# Mutating a nanobody against an HPt domain-containing protein

The target was an HPt domain-containing protein: MSEPQNPGSPGATPPSAPAGLDAVALGRLRELDPDGRHGVLQRVLTAFETSLSRMLVQLAAEREGGNAAVVAGVAHTLKSSSASVGALELARACAEVEHRLRTGEPGSLGGDIERLTLAGESALATVRAMLRP

The starting nanobody, numbered sequentially along its chain, was: QVQLVETGGGLVQPGGSLKLSCAASGSISDFAIMGWYRQAPGKQRELVATMVFGVPIISEDSVKGRFTISRDNAKNTVYLQMNSLKPEDTAVYYCNAQSFAGGYYDYWGQGTQVTVSS

Predicted structure:
């Protein structure tokens, strides 16, 4: 019995392009503006792009000798906003980093920052592609 | 259990103002979306205004410029400031809150009556 081989290169793994924002979350946002005449989806995604860009700058500033409270604050703020727009990998990363920092579980702040940055840059690329097709 | 408590409804004359408040209490306090819908007699419930993680959305052109939504995250409370009220604003106003903490949850208040009449 054999399992199908995963697609992708085993020797080098480029960052995965995001598959897109979660369709169920986007559907909820579209229901706020069913005919699109108020531009709700574009307005929400634009606000998210702006907030995410700012928080990625904040995370970069914490890479050397960083402040855990700042990183936890970023994770807290992005958790809800990323979930609401369907950036589910970023939301999960935020929830796990916030939990780790709040409870003191083993890990490193540098690892937290790198994880949030990677997930955040992936979400940012996805949102930008949606805003400028 | 989450409870949404609406306040601030009532009877007001045309041109008057009301401020609605909706406070969320209970075991979930992290709501990404909080806002207001209304339902007039014989009509479907319609979005009035909502706050999506800090982005204010005013959904109907007829209320744009007259209604303002705001949110106090520390109190887990959303407000609807309603100015220059008209008889067509008469409806039951419902608070809605959505949480993504631990899954998707959609909560509704019991509603507060707003009546705009001479």

All structures and binding outcomes here were computed, and none was measured.

## 1. D30K

Mutating D to K at position 30 in CDR1 greatly impaired predicted binding. D30 had formed a salt bridge with target K79 and a hydrogen bond to S80. The variant had no reliable pose, plausibly because the two lysines repelled each other.

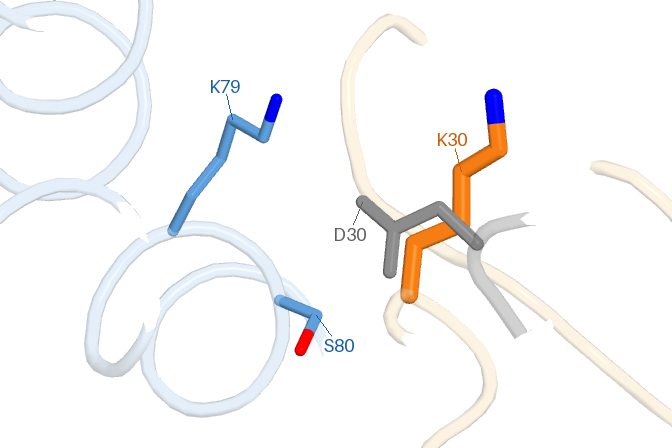
D30K beside target K79 and S80, with the old side chain gray, the new one orange and target residues blue. These views use one predicted model apiece and draw its polar contacts as dashes; the discussion ignores those that don't recur across predictions.

## 2. V52L

The computed verdict on V to L at position 52 in CDR2 was strongly detrimental. Valine had rested against target V44, whereas the leucine variant could not be placed confidently. The longer side chain probably did not fit.

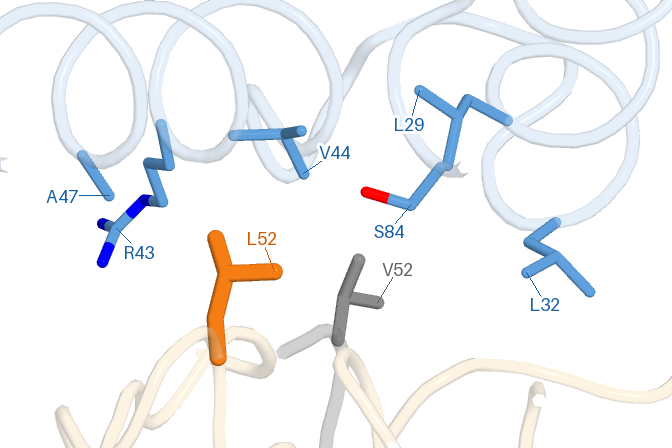
V52L among target L29, L32 and V44.

## 3. A101V

Tighter binding was computed for A to V at position 101 in CDR3, making this the current lead. Alanine had made no lasting contact, while valine reached target K79 and S80. The added packing apparently outweighed losing binder D30's hydrogen bond to S80.

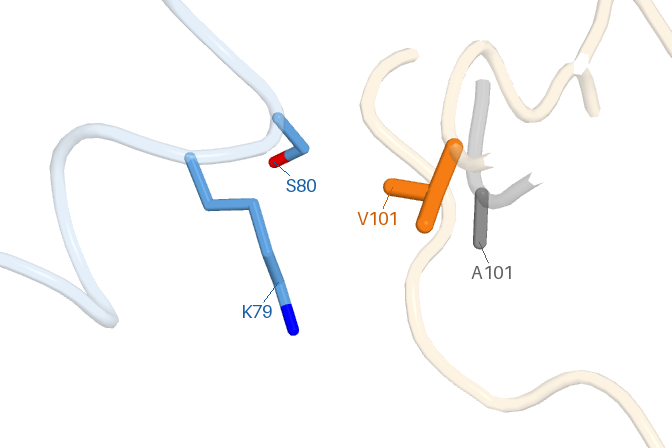
A101V near target K79 and S80, with the old binder overlaid on the new pose.

## 4. I57V

With I to V at position 57 in CDR2, predicted recognition roughly matched the current lead, which stayed. Both residues contacted target V40, suggesting that the extra carbon was dispensable, although binder F53 lost contact with target V85.

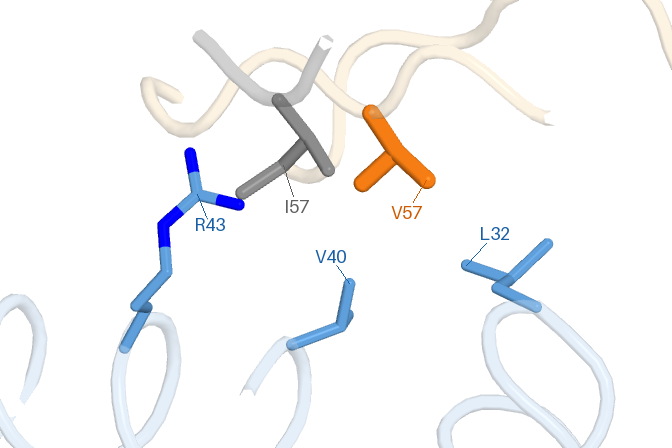
I57V near target L32, V40 and R43.

## 5. S29D

Modeling S to D at position 29 in CDR1 indicated enhanced binding, and the mutation was kept. Neither residue touched the target consistently, so no direct contact explained this. Elsewhere, binder E60 and F100 gained contacts with target H38 and A25, respectively.

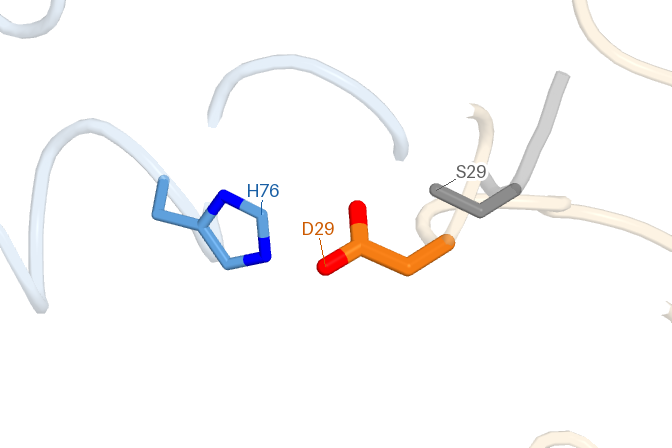
S29D near target H76.

## 6. A32S, F53L and F100Y

This trial combined A to S at position 32 (CDR1), F to L at position 53 (CDR2) and F to Y at position 100 (CDR3). The predicted effect was beneficial, and all three carried forward.

Position 32 traded a backbone hydrogen bond to target S80 for packing, and L53 preserved contact with target V44 and S81. Y100 retained target R28, A83 and S84 but lost A25, while binder E60 left target H38. These changes did not explain the gain, and no single mutation could be credited.

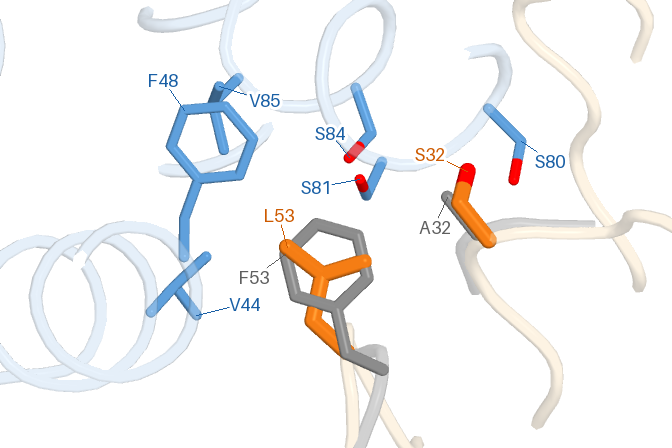
F53L and A32S near target V44, S80 and S81.

## 7. F31I and S99N

For F to I at position 31 (CDR1) with S to N at position 99 (CDR3), computed binding was tighter, and both joined the current lead. Neither position steadily contacted the target before or after. Binder L53 gained contact with target F48, so one or both mutations may have acted through loop shape.

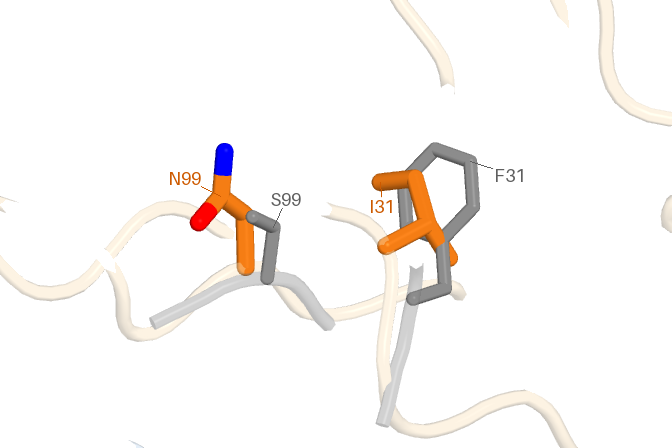
F31I and S99N, with no target residue close enough to draw.

## 8. T50V

With T to V at position 50 in CDR2, predicted recognition was poorer than in the current lead. Both similarly shaped residues lay against target L32. Threonine's hydroxyl presumably mattered, though the contacts did not show how.

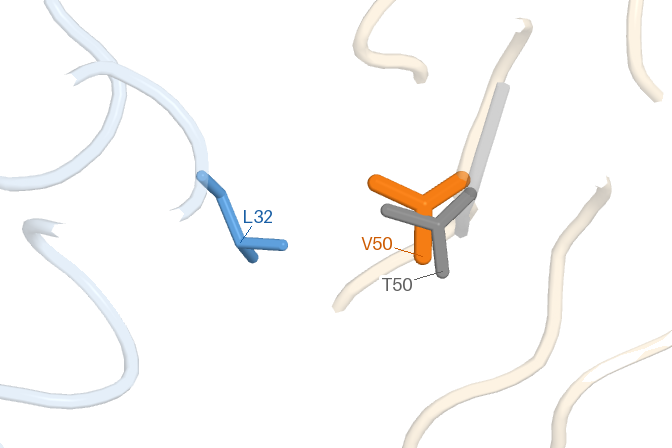
T50V beside target L32.

## 9. T50S

When T to S at position 50 was modeled, binding appeared impaired. Serine kept the hydroxyl but only grazed target L32, suggesting that threonine's methyl also mattered. New packing between binder L47 and target L32 did not compensate, nor did a salt bridge from binder D106 to target R28.

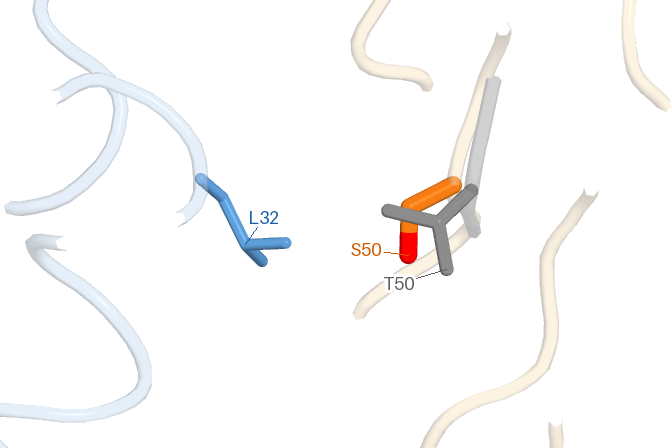
T50S beside target L32.

## 10. L53P

L to P at position 53 in CDR2 was predicted to be highly detrimental. Leucine had nestled against target V44, F48 and S81, and the variant gave no trustworthy pose. Proline likely removed that packing and may have distorted the loop.

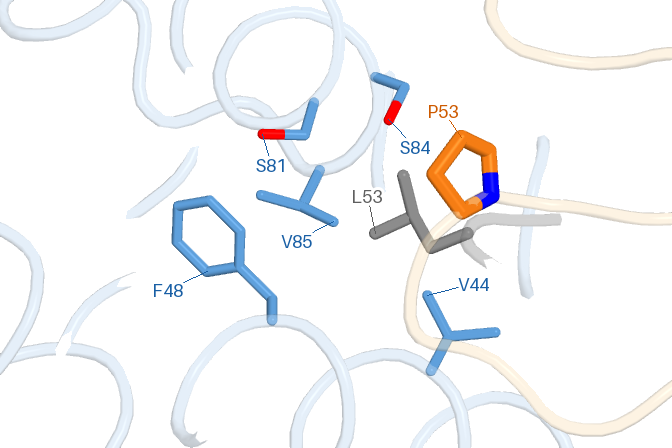
L53P overlaid on the earlier pose, near target V44, F48 and S81.

## 11. D29N

Weaker binding was computed for D to N at position 29 in CDR1. D29 by now leaned on target H76, which asparagine only brushed, although binder L47 gained contact with target L32. Aspartate had outperformed both serine and asparagine, suggesting that negative charge suited this spot near target K79.

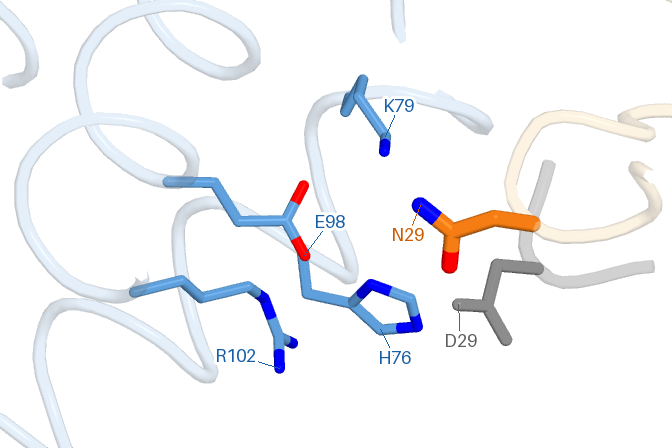
D29N near target H76, K79, E98 and R102.

## 12. P56G

With P to G at position 56 in CDR2, predicted recognition fell far below the current lead. Proline's backbone had hydrogen-bonded to target R43, but no dependable pose emerged with glycine. Glycine offers the same carbonyl, so lost rigidity was a plausible cause.

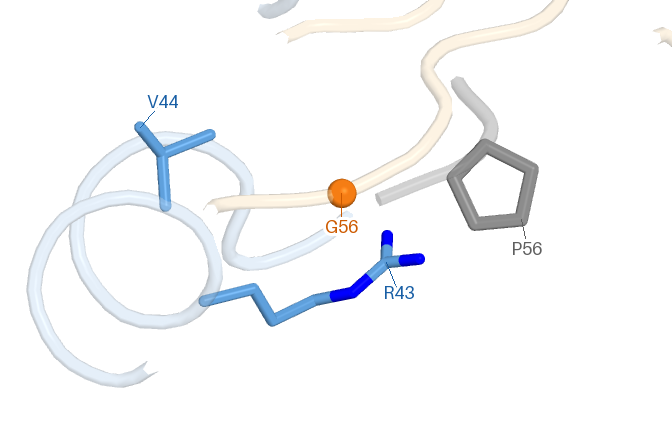
P56G overlaid on the earlier pose, beside target R43 and V44.

## 13. T50F, L53Q and P56E

Three CDR2 mutations were modeled together: T to F at position 50, L to Q at position 53 and P to E at position 56. Predicted binding was severely impaired, and the pose shifted.

F50 reached target V40 as well as L32, and E56 kept the backbone bond to target R43. Q53 hydrogen-bonded to target S84 and the S81 backbone but abandoned V44 and F48. Binder I33 and L47 met target L32, while binder S32 left target S80. Crowding or lost hydrophobic packing could have been responsible, but the trial isolated neither.

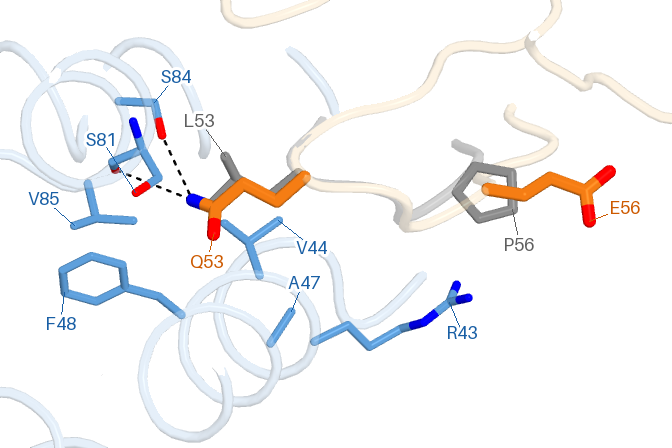
L53Q and P56E near target R43, V44, S81 and S84.

## 14. Y104N

The computed verdict on Y to N at position 104 in CDR3 was detrimental. Both residues touched target R28, but an aromatic ring probably covered the arginine better. Binder Y100 also lost a contact with target A25 seen in this comparison, while binder S32 gained a hydrogen bond to target S84.

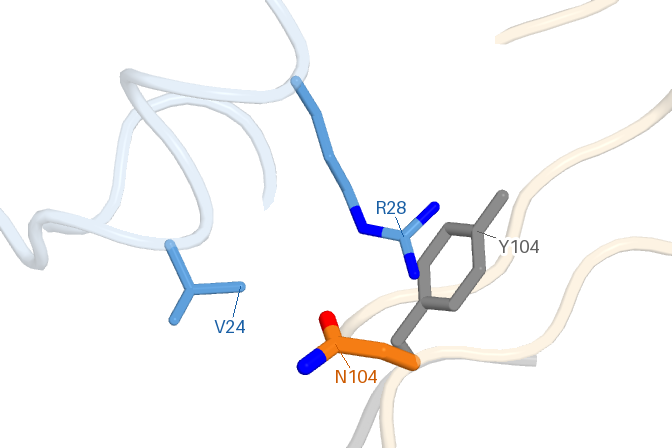
Y104N beside target V24 and R28.

## 15. V52T

Much weaker binding was computed for V to T at position 52 in CDR2. Contact with target V44 survived, but binder T50 separated from target L32. Together with the leucine result, this suggested that the site needed both valine's size and its nonpolar surface.

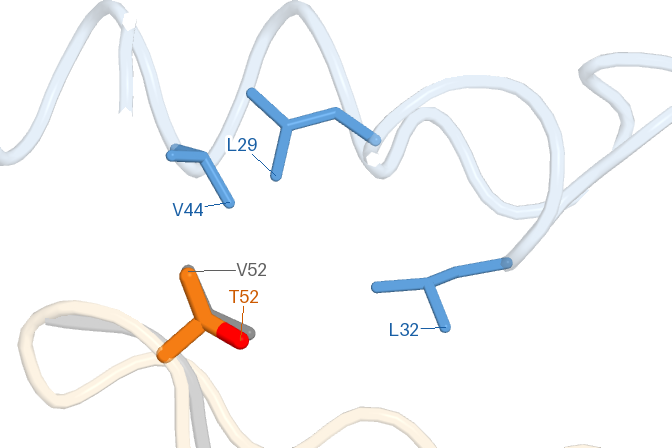
V52T among target L29, L32 and V44.

## 16. V55E

With V to E at position 55 in CDR2, predicted recognition was far poorer than in the current lead. Valine had contacted target R43 and V44, whereas glutamate kept only R43, adding a salt bridge. Neither that bridge nor new contact between binder L47 and target L32 seemed to repay the lost hydrophobic packing.

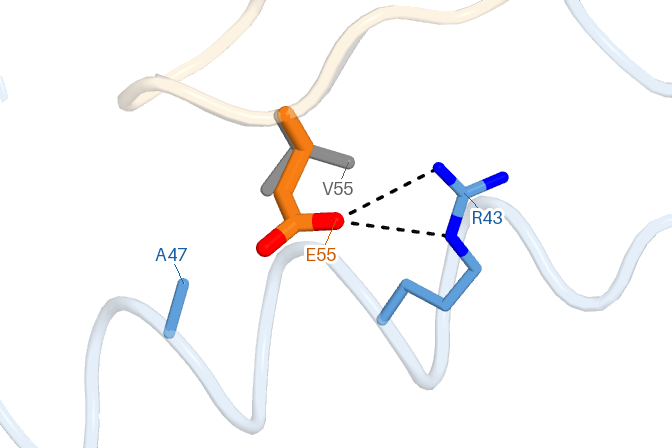
V55E near target R43 and A47, with the old binder overlaid on the new pose.

## 17. Y100T

Modeling Y to T at position 100 in CDR3 indicated impaired binding. Tyrosine had spanned target A25, R28, A83 and S84, while threonine reached only the latter pair. Binder T100 and S32 both gained hydrogen bonds to S84, but the ring's reach apparently mattered more.

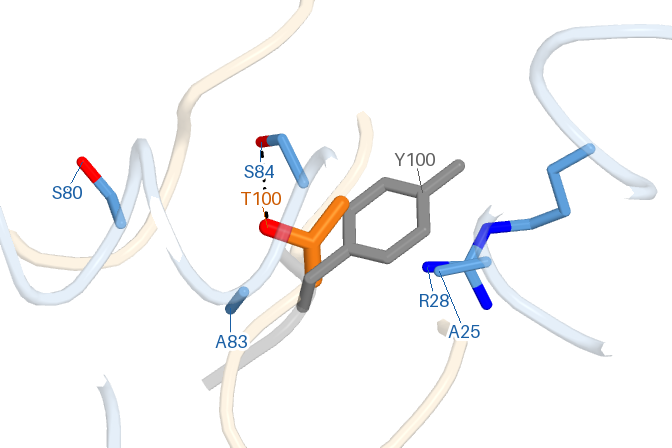
Y100T near target A25, R28, A83 and S84.

## 18. S32N

S to N at position 32 in CDR1 was predicted to be beneficial and was kept. Serine had sat against target S80, while asparagine only skimmed S80, S81 and S84. The salt bridge to target K79 passed from binder D30 to D29, and D30 hydrogen-bonded to target H76 and, through backbone, to S80. This rearrangement may have supplied the gain, despite binder L53 losing target V44 and F48.

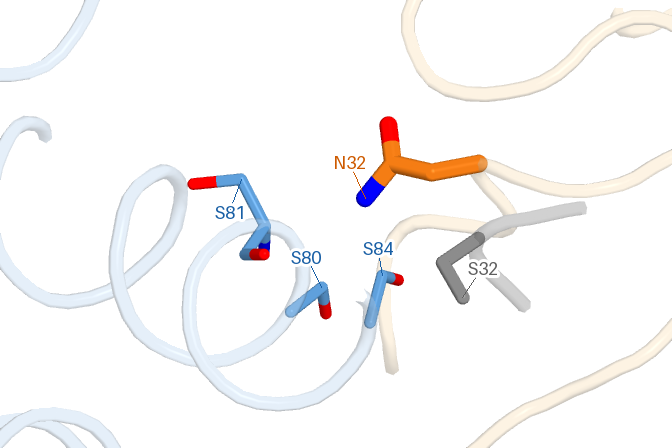
S32N near target S80, S81 and S84.

## The final design and what the predictions favored

The best design carried S29D, F31I, A32N, F53L, S99N, F100Y and A101V. It had a confidently modeled interface and was predicted to bind far better than the start.

Its sequence was: QVQLVETGGGLVQPGGSLKLSCAASGSIDDINIMGWYRQAPGKQRELVATMVLGVPIISEDSVKGRFTISRDNAKNTVYLQMNSLKPEDTAVYYCNAQNYVGGYYDYWGQGTQVTVSS

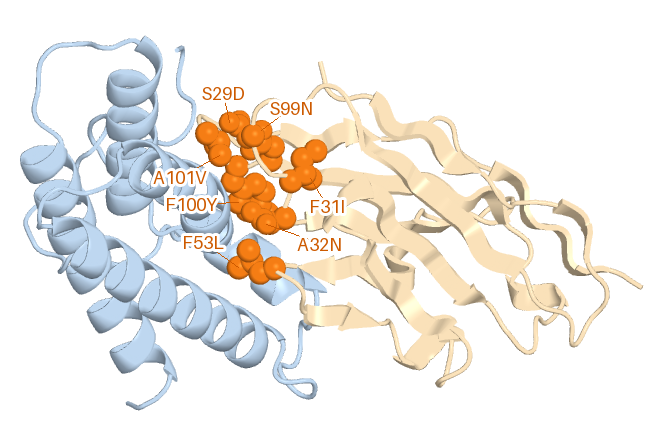
The final complex, with the target pale blue, the binder pale orange and mutated side chains as orange spheres.

The predictions favored a closely fitted, mostly nonpolar CDR2: T50 against target L32, V52 and V55 against target V44, leucine or phenylalanine at 53 beside target S81, rigid P56 at target R43, and isoleucine or valine at 57 against target V40.

In CDR3, they favored aromatic rings at 100 and 104 around target A25 and R28, and valine at 101 against target K79 and S80. In CDR1, they preferred aspartates at 29 and 30 near target H76 and K79, with asparagine at 32. Binder D61 and D106 formed salt bridges with target R37 and R28, respectively, though neither was varied.

The changes to avoid, by these predictions, were positive charge at 30, loss of charge at 29, replacing T50, extra bulk or polarity at 52, proline at 53, glycine at 56 and small polar replacements for the rings at 100 and 104. At 55, keeping hydrophobic packing was favored over gaining a salt bridge.